Q: What is the target, and where is its site?

A: It is a DUF2507 domain-containing protein from Bacillus coahuilensis. The site is a largely hydrophobic, helical surface bordered by loops and polar side chains.

Q: The target sequence is: MTLKKSSEANEHLHIESSSSFGYELIRDFIMPELLGKHTPELLYWMGKHVARKFPLATFEEVAEFFKEANWGELQIVEDRRSFKIYQLSGPIVERRLQMYSEPSFKLEAGFLAEQYQQHHSVLTECFEQIKKRSEQIHFTVQWDKHDTI

The starting design, an 80-residue minibinder, is: MKLSPRNEELMREMRERIGREAPRAAQVLEVMIDFFAEKLAELARERFASEEEAEAFYNRVLEELLELILAGHDRYVASR

Computed backbone of the complex, before any changes:
Amino acid sequence: MTLKKSSEANEHLHIESSSSFGYELIRDFIMPELLGKHTPELLYWMGKHVARKFPLATFEEVAEFFKEANWGELQIVEDRRSFKIYQLSGPIVERRLQMYSEPSFKLEAGFLAEQYQQHHSVLTECFEQIKKRSEQIHFTVQWDKHDTI
Amino acid sequence: MKLSPRNEELMREMRERIGREAPRAAQVLEVMIDFFAEKLAELARERFASEEEAEAFYNRVLEELLELILAGHDRYVASR
């Protein structure tokens, strides 16, 4: 972990135009500088912790939470027996993809996995795919109905 | 681990200043910081023999984090 890079990153980051800069600073600069390659795992667990504090039941509630939290605009694009795929888009997502070389969406993935897990009592995981051409993120939420918790 | 008086003040400032602009986002931010602080405390207890040393390290790192968050927020507010 190198604290020196966090200081340089802060000076390099141009912050005069960012809305909600504090969130981007934590997840896209500070966490990577402190934790390096462990940052995605911690962000995923942190997303699960956020979900436990704000349990949501419906897609409409989840999509509204994403807006209010400045995470972006969420849609369901597939809903199948053992998985769902969500699409995340919007100006905040576009800015993060343009502004940072390797922005992480593990926080959102952990949040989505935990919302499903706590609502349905089955072991649930989520992984993300960055779709750079369309400036979108796809989240695949997967569960196995035999892994009850 | 107990927050230093300085960190208690910084947390309050964060809630008030960021919360006025984006209440939900401030709630999420506080949850993220609380989670980070829990992991930092675990690390500090593993690395330092005395609770006094561990607590000093814990509060130093948190202070730097909170000051960076508030400085970033202040620059955002000033730039709009």

What kind of evidence is there?

A: All structures and binding effects here are computed, and no binder has been made or tested. Each variant is compared with the baseline, the best design so far, initially the starting design.

Q: After the replacements A to L at position 25 and L to F at position 29, does binding fall, rise or stay level?

A: Predicted binding falls. In the binder's second helix, A25 and L29 both meet target Y23, and L29 also reaches I26. The larger pair may crowd this patch, but the variant has no reliable placement to confirm that.

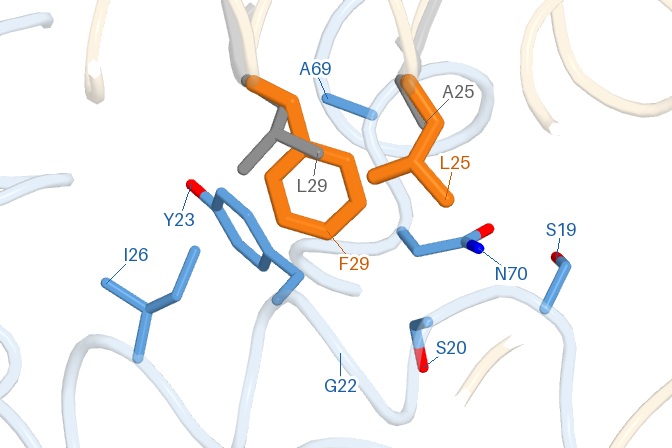
A to L at position 25 and L to F at position 29 near target Y23 and I26, with old side chains gray, new ones orange and target residues blue. Here and below, any dashes link polar atoms that lie close in one sampled model; a bond that most other predictions lack is treated as absent in the text.

Q: Evaluate A to D at position 22 with V to I at position 28.

A: There is no discernible effect on predicted affinity, so the baseline stays. Binder D22, in a loop, adds a hydrogen bond to target S19. Binder I28, in the second helix, keeps target F65 and trades V50 for Y23, F54 and A69. Contacts lost elsewhere may offset these gains.

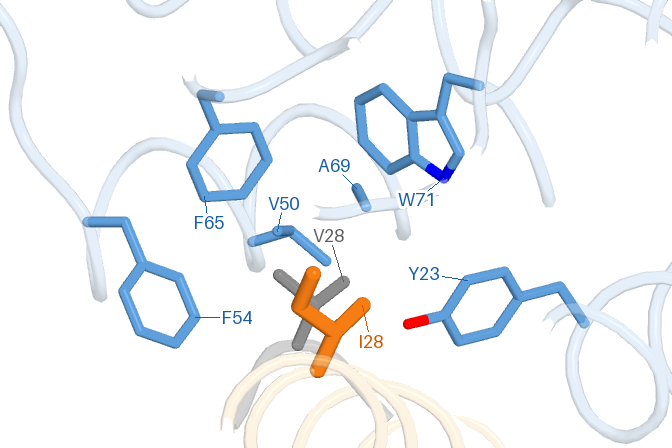
V to I at position 28, with target Y23, V50, F54, F65 and A69.

Q: What happens with R to K at position 24, Q to L at position 27 and V to M at position 28?

A: Predicted binding decreases sharply. Along the baseline's second helix, R24 forms a salt bridge with target E68, Q27 meets target F54, and V28 meets target V50 and F65. Lysine keeps the charge with less reach, but without a dependable model of the complex, no replacement can be singled out.

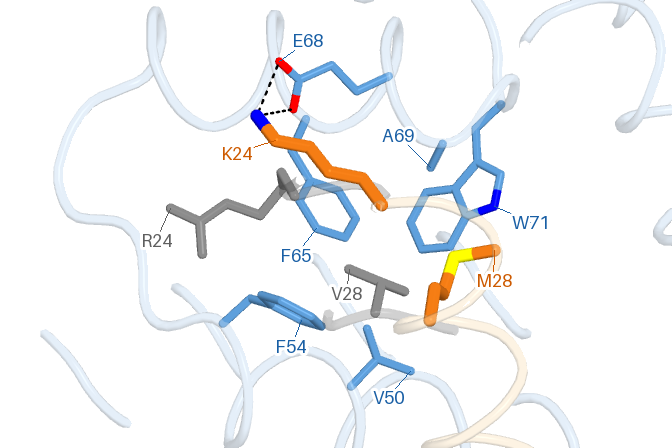
V to M at position 28 and R to K at position 24, with target V50, F65 and E68.

Q: Characterise V to L at position 28 with L to F at position 29.

A: Predicted binding is greatly impaired. The variant cannot be placed with confidence, so its contacts are unknown. Leucine lacks the beta branching of valine and isoleucine, which might matter beside target F65, or the binder's F29 might fit poorly against target Y23.

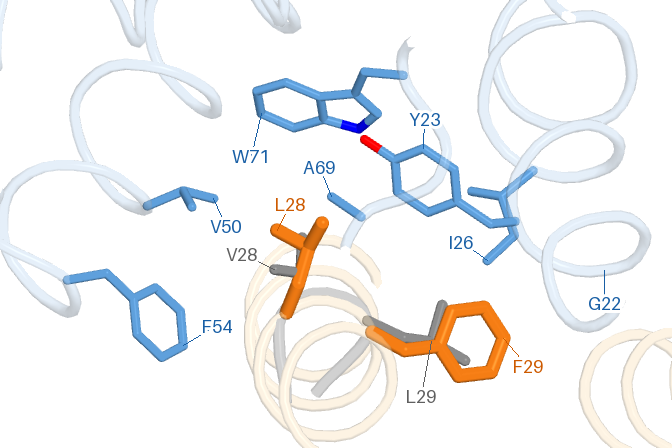
V to L at position 28 and L to F at position 29, with target Y23, I26 and V50.

Q: After R to I at position 24 and A to I at position 25, does binding fall, rise or stay level?

A: Predicted binding rises greatly, and this becomes the baseline. Binder I24 gives up the salt bridge but still lies against target F65, E68 and A69, adding F54. Binder I25 loses alanine's backbone hydrogen bond to target Y23, but keeps touching it and spreads onto S19, S20 and A69. Burying more nonpolar surface plausibly explains the pair's gain.

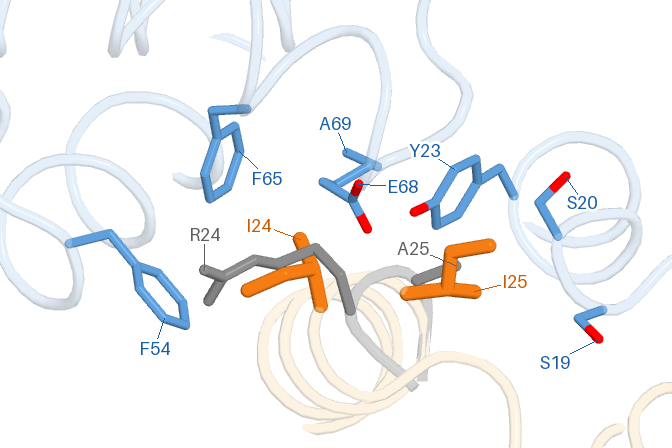
R to I at position 24 and A to I at position 25, with target S19, Y23, F65 and E68.

Q: Evaluate Q to P at position 27, M to A at position 32 and R to S at position 47.

A: Predicted affinity decreases greatly, and the variant finds no clear placement. All lie in the binder's second helix, which proline could distort where Q27 meets target K53 and F54. Alanine cannot match M32's reach to target Y23, I26, R27, M46 and L107. Binder R47 has no lasting contact to lose.

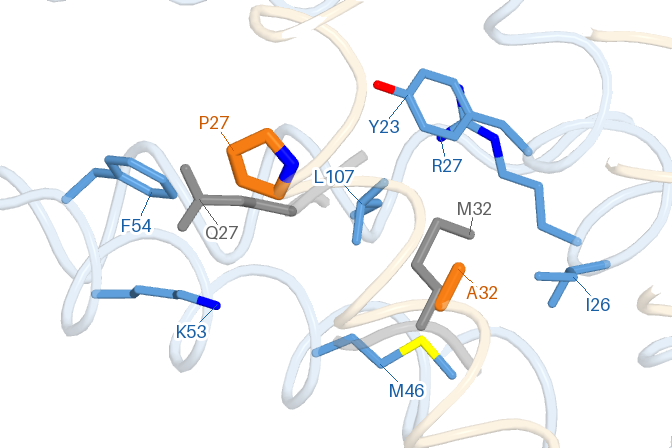
M to A at position 32 and Q to P at position 27, laid onto the baseline's pose near target Y23, M46 and F54.

Q: What happens with L to F at position 29, F to E at position 35 and Y to T at position 76?

A: Predicted binding drops steeply. In the second helix, binder F35 covers target L42, W45, M46 and H49, whereas E35 keeps only M46 and a hydrogen bond to H49. Putting a charge on this greasy patch is probably costly. Binder F29 adds target I26, while T76, in the third helix, loses target S17 and hydrogen-bonds to S18's backbone.

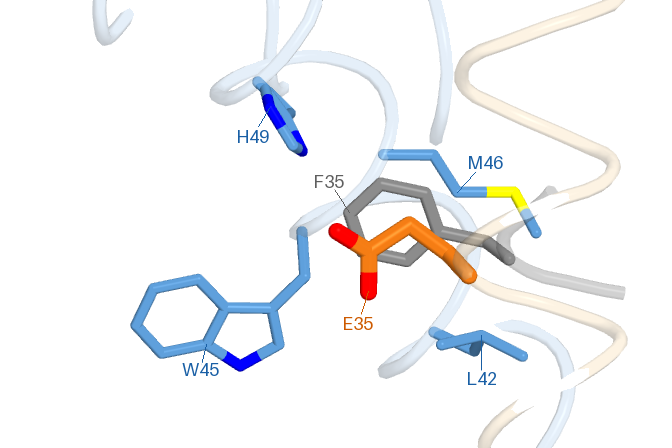
F to E at position 35, with target L42, W45, M46 and H49.

Q: Characterise I to Y at position 18, F to V at position 36 and L to F at position 68.

A: Predicted binding is severely impaired. In the second helix, binder F36 spans target I30, M31 and L34, but the smaller valine reaches only M31, a likely cost. Binder Y18 and F68, in the first and third helices, firm up glancing contacts with target S19 and L25 respectively, apparently without compensating.

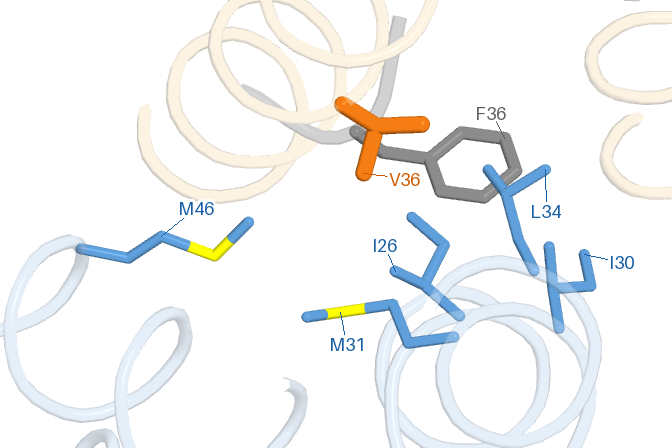
F to V at position 36, with target I30, M31 and L34.

Q: After M to L at position 32 and L to M at position 40, does binding fall, rise or stay level?

A: Predicted binding falls a long way. Binder L32 keeps target Y23, M46 and L107 but loses I26 and R27. Further along the second helix, M40 meets target L34, which leucine only grazes. Methionine's long, flexible chain may suit position 32 better than a branched one.

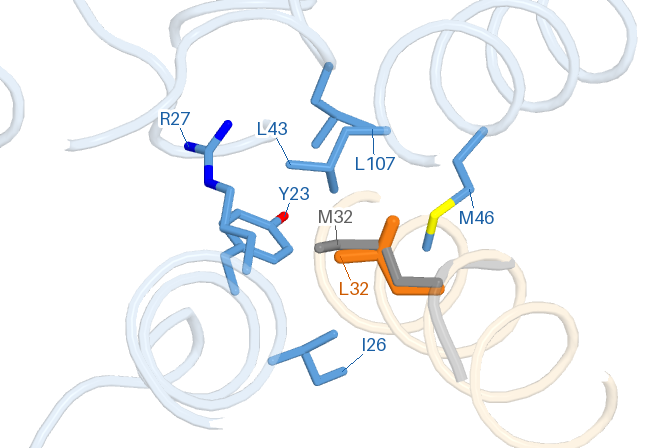
M to L at position 32, with target Y23, I26, R27, M46 and L107.

Q: Evaluate I to H at position 24 with S to D at position 79.

A: Predicted affinity decreases greatly, with no trustworthy placement. Histidine's rigid, polar ring may fit badly where binder I24 meets target F54, F65, E68 and A69. Binder S79, near the chain's end, only brushes target S17, though its replacement could contribute.

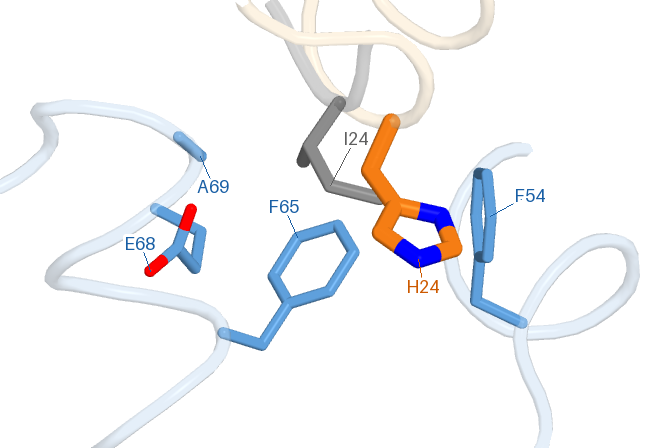
I to H at position 24, laid onto the baseline's pose beside target F54, F65, E68 and A69.

Q: What happens with N to A at position 7, R to L at position 15 and I to R at position 24?

A: Predicted binding increases, making this the baseline. Binder R24 loses target F54 but restores the E68 salt bridge while lying along F65 and A69. Positions 7 and 15, in the first helix, have no steady target contact before or after, but might affect the binder's fold, so arginine cannot take sole credit. With R24 back, the earlier gain appears to owe much to I25.

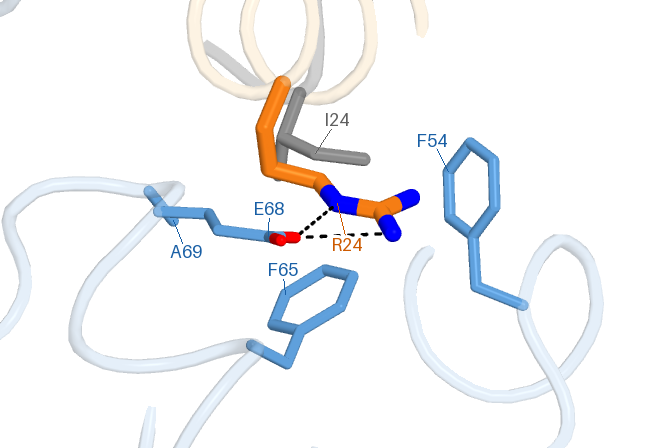
I to R at position 24, with target F54, F65, E68 and A69.

Q: Characterise L to D at position 29, I to V at position 33 and F to L at position 35.

A: Predicted binding is greatly impaired. Binder D29 swaps leucine's nonpolar contact with target Y23 for a hydrogen bond to its backbone, perhaps too little to pay for shielding a charge from water. Binder L35 no longer reaches target L42. Between them, position 33 only skims target I26 either way.

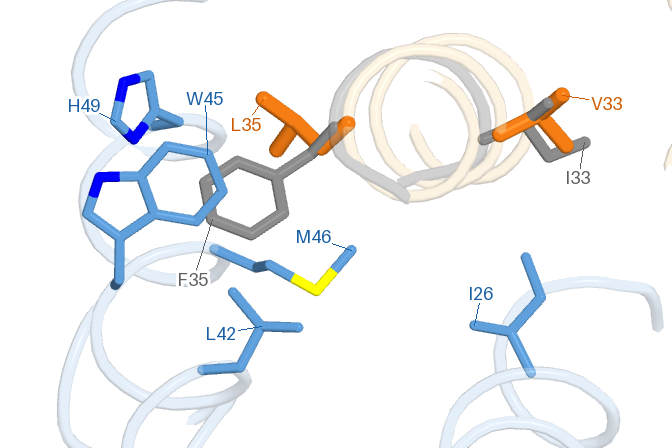
F to L at position 35 and I to V at position 33, with target I26, L42 and W45.

Q: After L to K at position 29 and F to A at position 35, does binding fall, rise or stay level?

A: Predicted binding falls sharply. Binder K29 still meets target G22 and Y23, but brings a charge. A35 loses target L42 and H49. The binder shifts, with its F36 leaving target I30 for L42 and M46, possibly filling the vacated space.

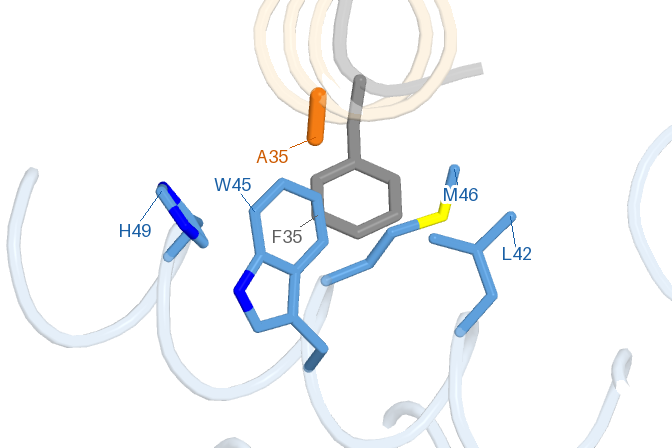
F to A at position 35, with target L42, W45, M46 and H49.

Q: Evaluate F to A at position 35, L to W at position 40 and H to Y at position 73.

A: Predicted affinity decreases greatly. Binder A35 loses target L42 and M46, and Y73, in the third helix, loses histidine's hydrogen bond to target S19. Binder W40 leans more fully on target L34, but that seems a poor substitute for the ring at 35.

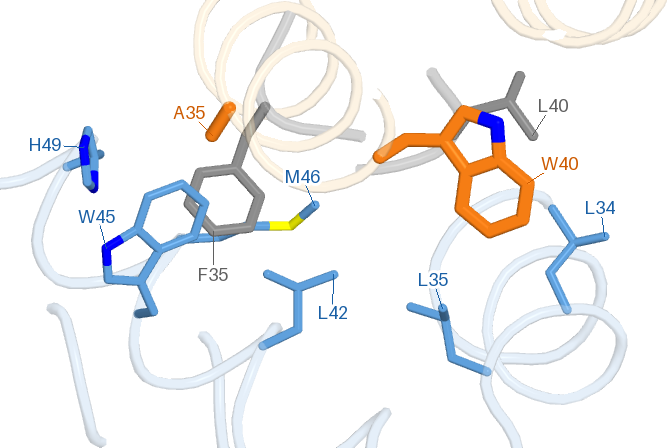
F to A at position 35 and L to W at position 40, with target L34, L42 and M46.

Q: What happens with I to S at position 18, V to Q at position 31 and L to F at position 65?

A: Predicted binding decreases sharply. Binder S18 loses a faint contact with target S19. In the second helix, Q31 hydrogen-bonds to target H49 where valine offers nonpolar contact. In the third, F65 trades target L25 for I30. The binder shifts and its F36 loses target I30 and M31, suggesting that the longer side chains disturb the fit.

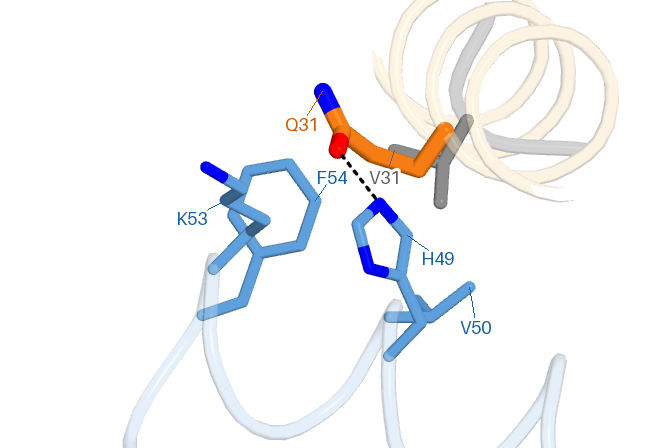
V to Q at position 31, with target H49, V50, K53 and F54.

Q: Characterise R to N at position 24 with R to S at position 75.

A: Predicted binding is severely impaired, and the placement is uncertain. Asparagine offers neither arginine's charge for target E68 nor isoleucine's nonpolar bulk. In the binder's third helix, serine may also fall short of target L13, which R75 touches.

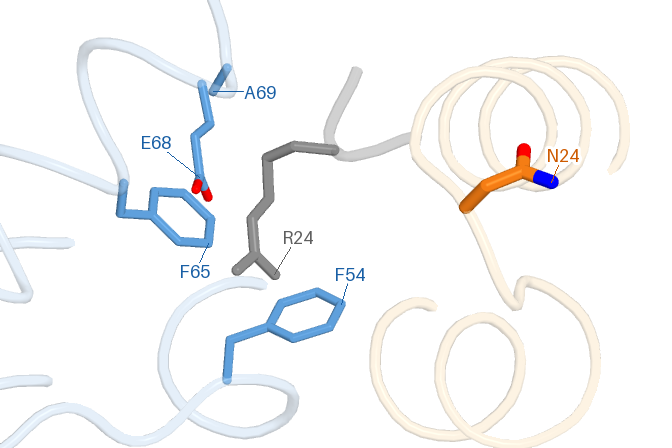
R to N at position 24, laid onto the baseline's pose beside target F65, E68 and A69.

Q: After I to G at position 25, L to A at position 68 and G to E at position 72, does binding fall, rise or stay level?

A: Predicted binding falls greatly. The binder shifts, and G25 has only a backbone hydrogen bond to target Y23 in place of isoleucine's broad contact. In the third helix, A68 loses target L3 and L25, and E72 loses glycine's light contact around target S17 and S18. Lost packing and crowding at 72 could both contribute.

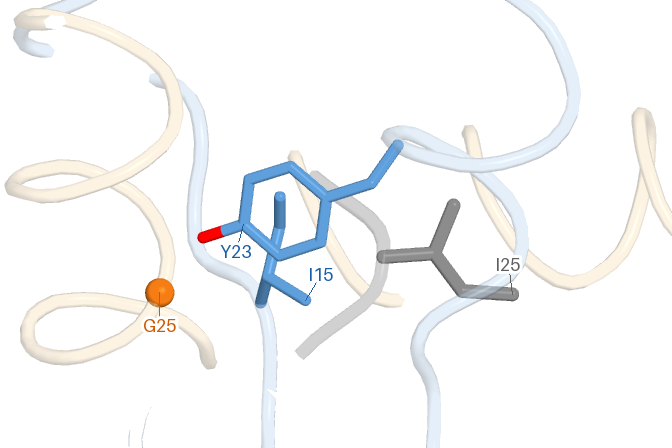
I to G at position 25 near target I15 and Y23, with the old binder laid onto the new pose.

Q: Which design is best overall?

A: It carries N to A at position 7, R to L at position 15 and A to I at position 25. Its modelled interface is confident, and its predicted binding is far better than the start's.

Its sequence is: MKLSPRAEELMREMLERIGREAPRIAQVLEVMIDFFAEKLAELARERFASEEEAEAFYNRVLEELLELILAGHDRYVASR

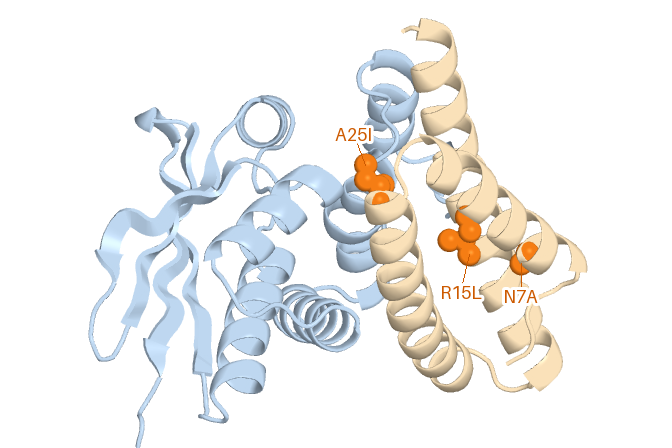
The whole final complex, with the target pale blue, the binder pale orange and side chains that differ from the start as orange spheres.

Q: What does this target want from a binder?

A: The predictions favor a mostly hydrophobic second helix, though replacements come in groups and individual roles are inferred. They favor isoleucine at binder position 25 and leucine at 29 against target Y23, small branched side chains at 28 and 31, and methionine at 32 reaching target I26, M46 and L107. Phenylalanines suit 35, over target L42 and W45, and 36, over target I30, M31 and L34.

Position 24 takes arginine, pairing with target E68, or isoleucine. From the binder's third helix, L65 and L68 cover target L25, and H73 hydrogen-bonds to target S19.

The predictions disfavor charge or an aromatic ring at 29, charge at 35, shorter side chains at 32, 35 or 36, histidine or asparagine at 24, glycine at 25 and proline within the binding helix. A new hydrogen bond does not appear to repay lost hydrophobic packing.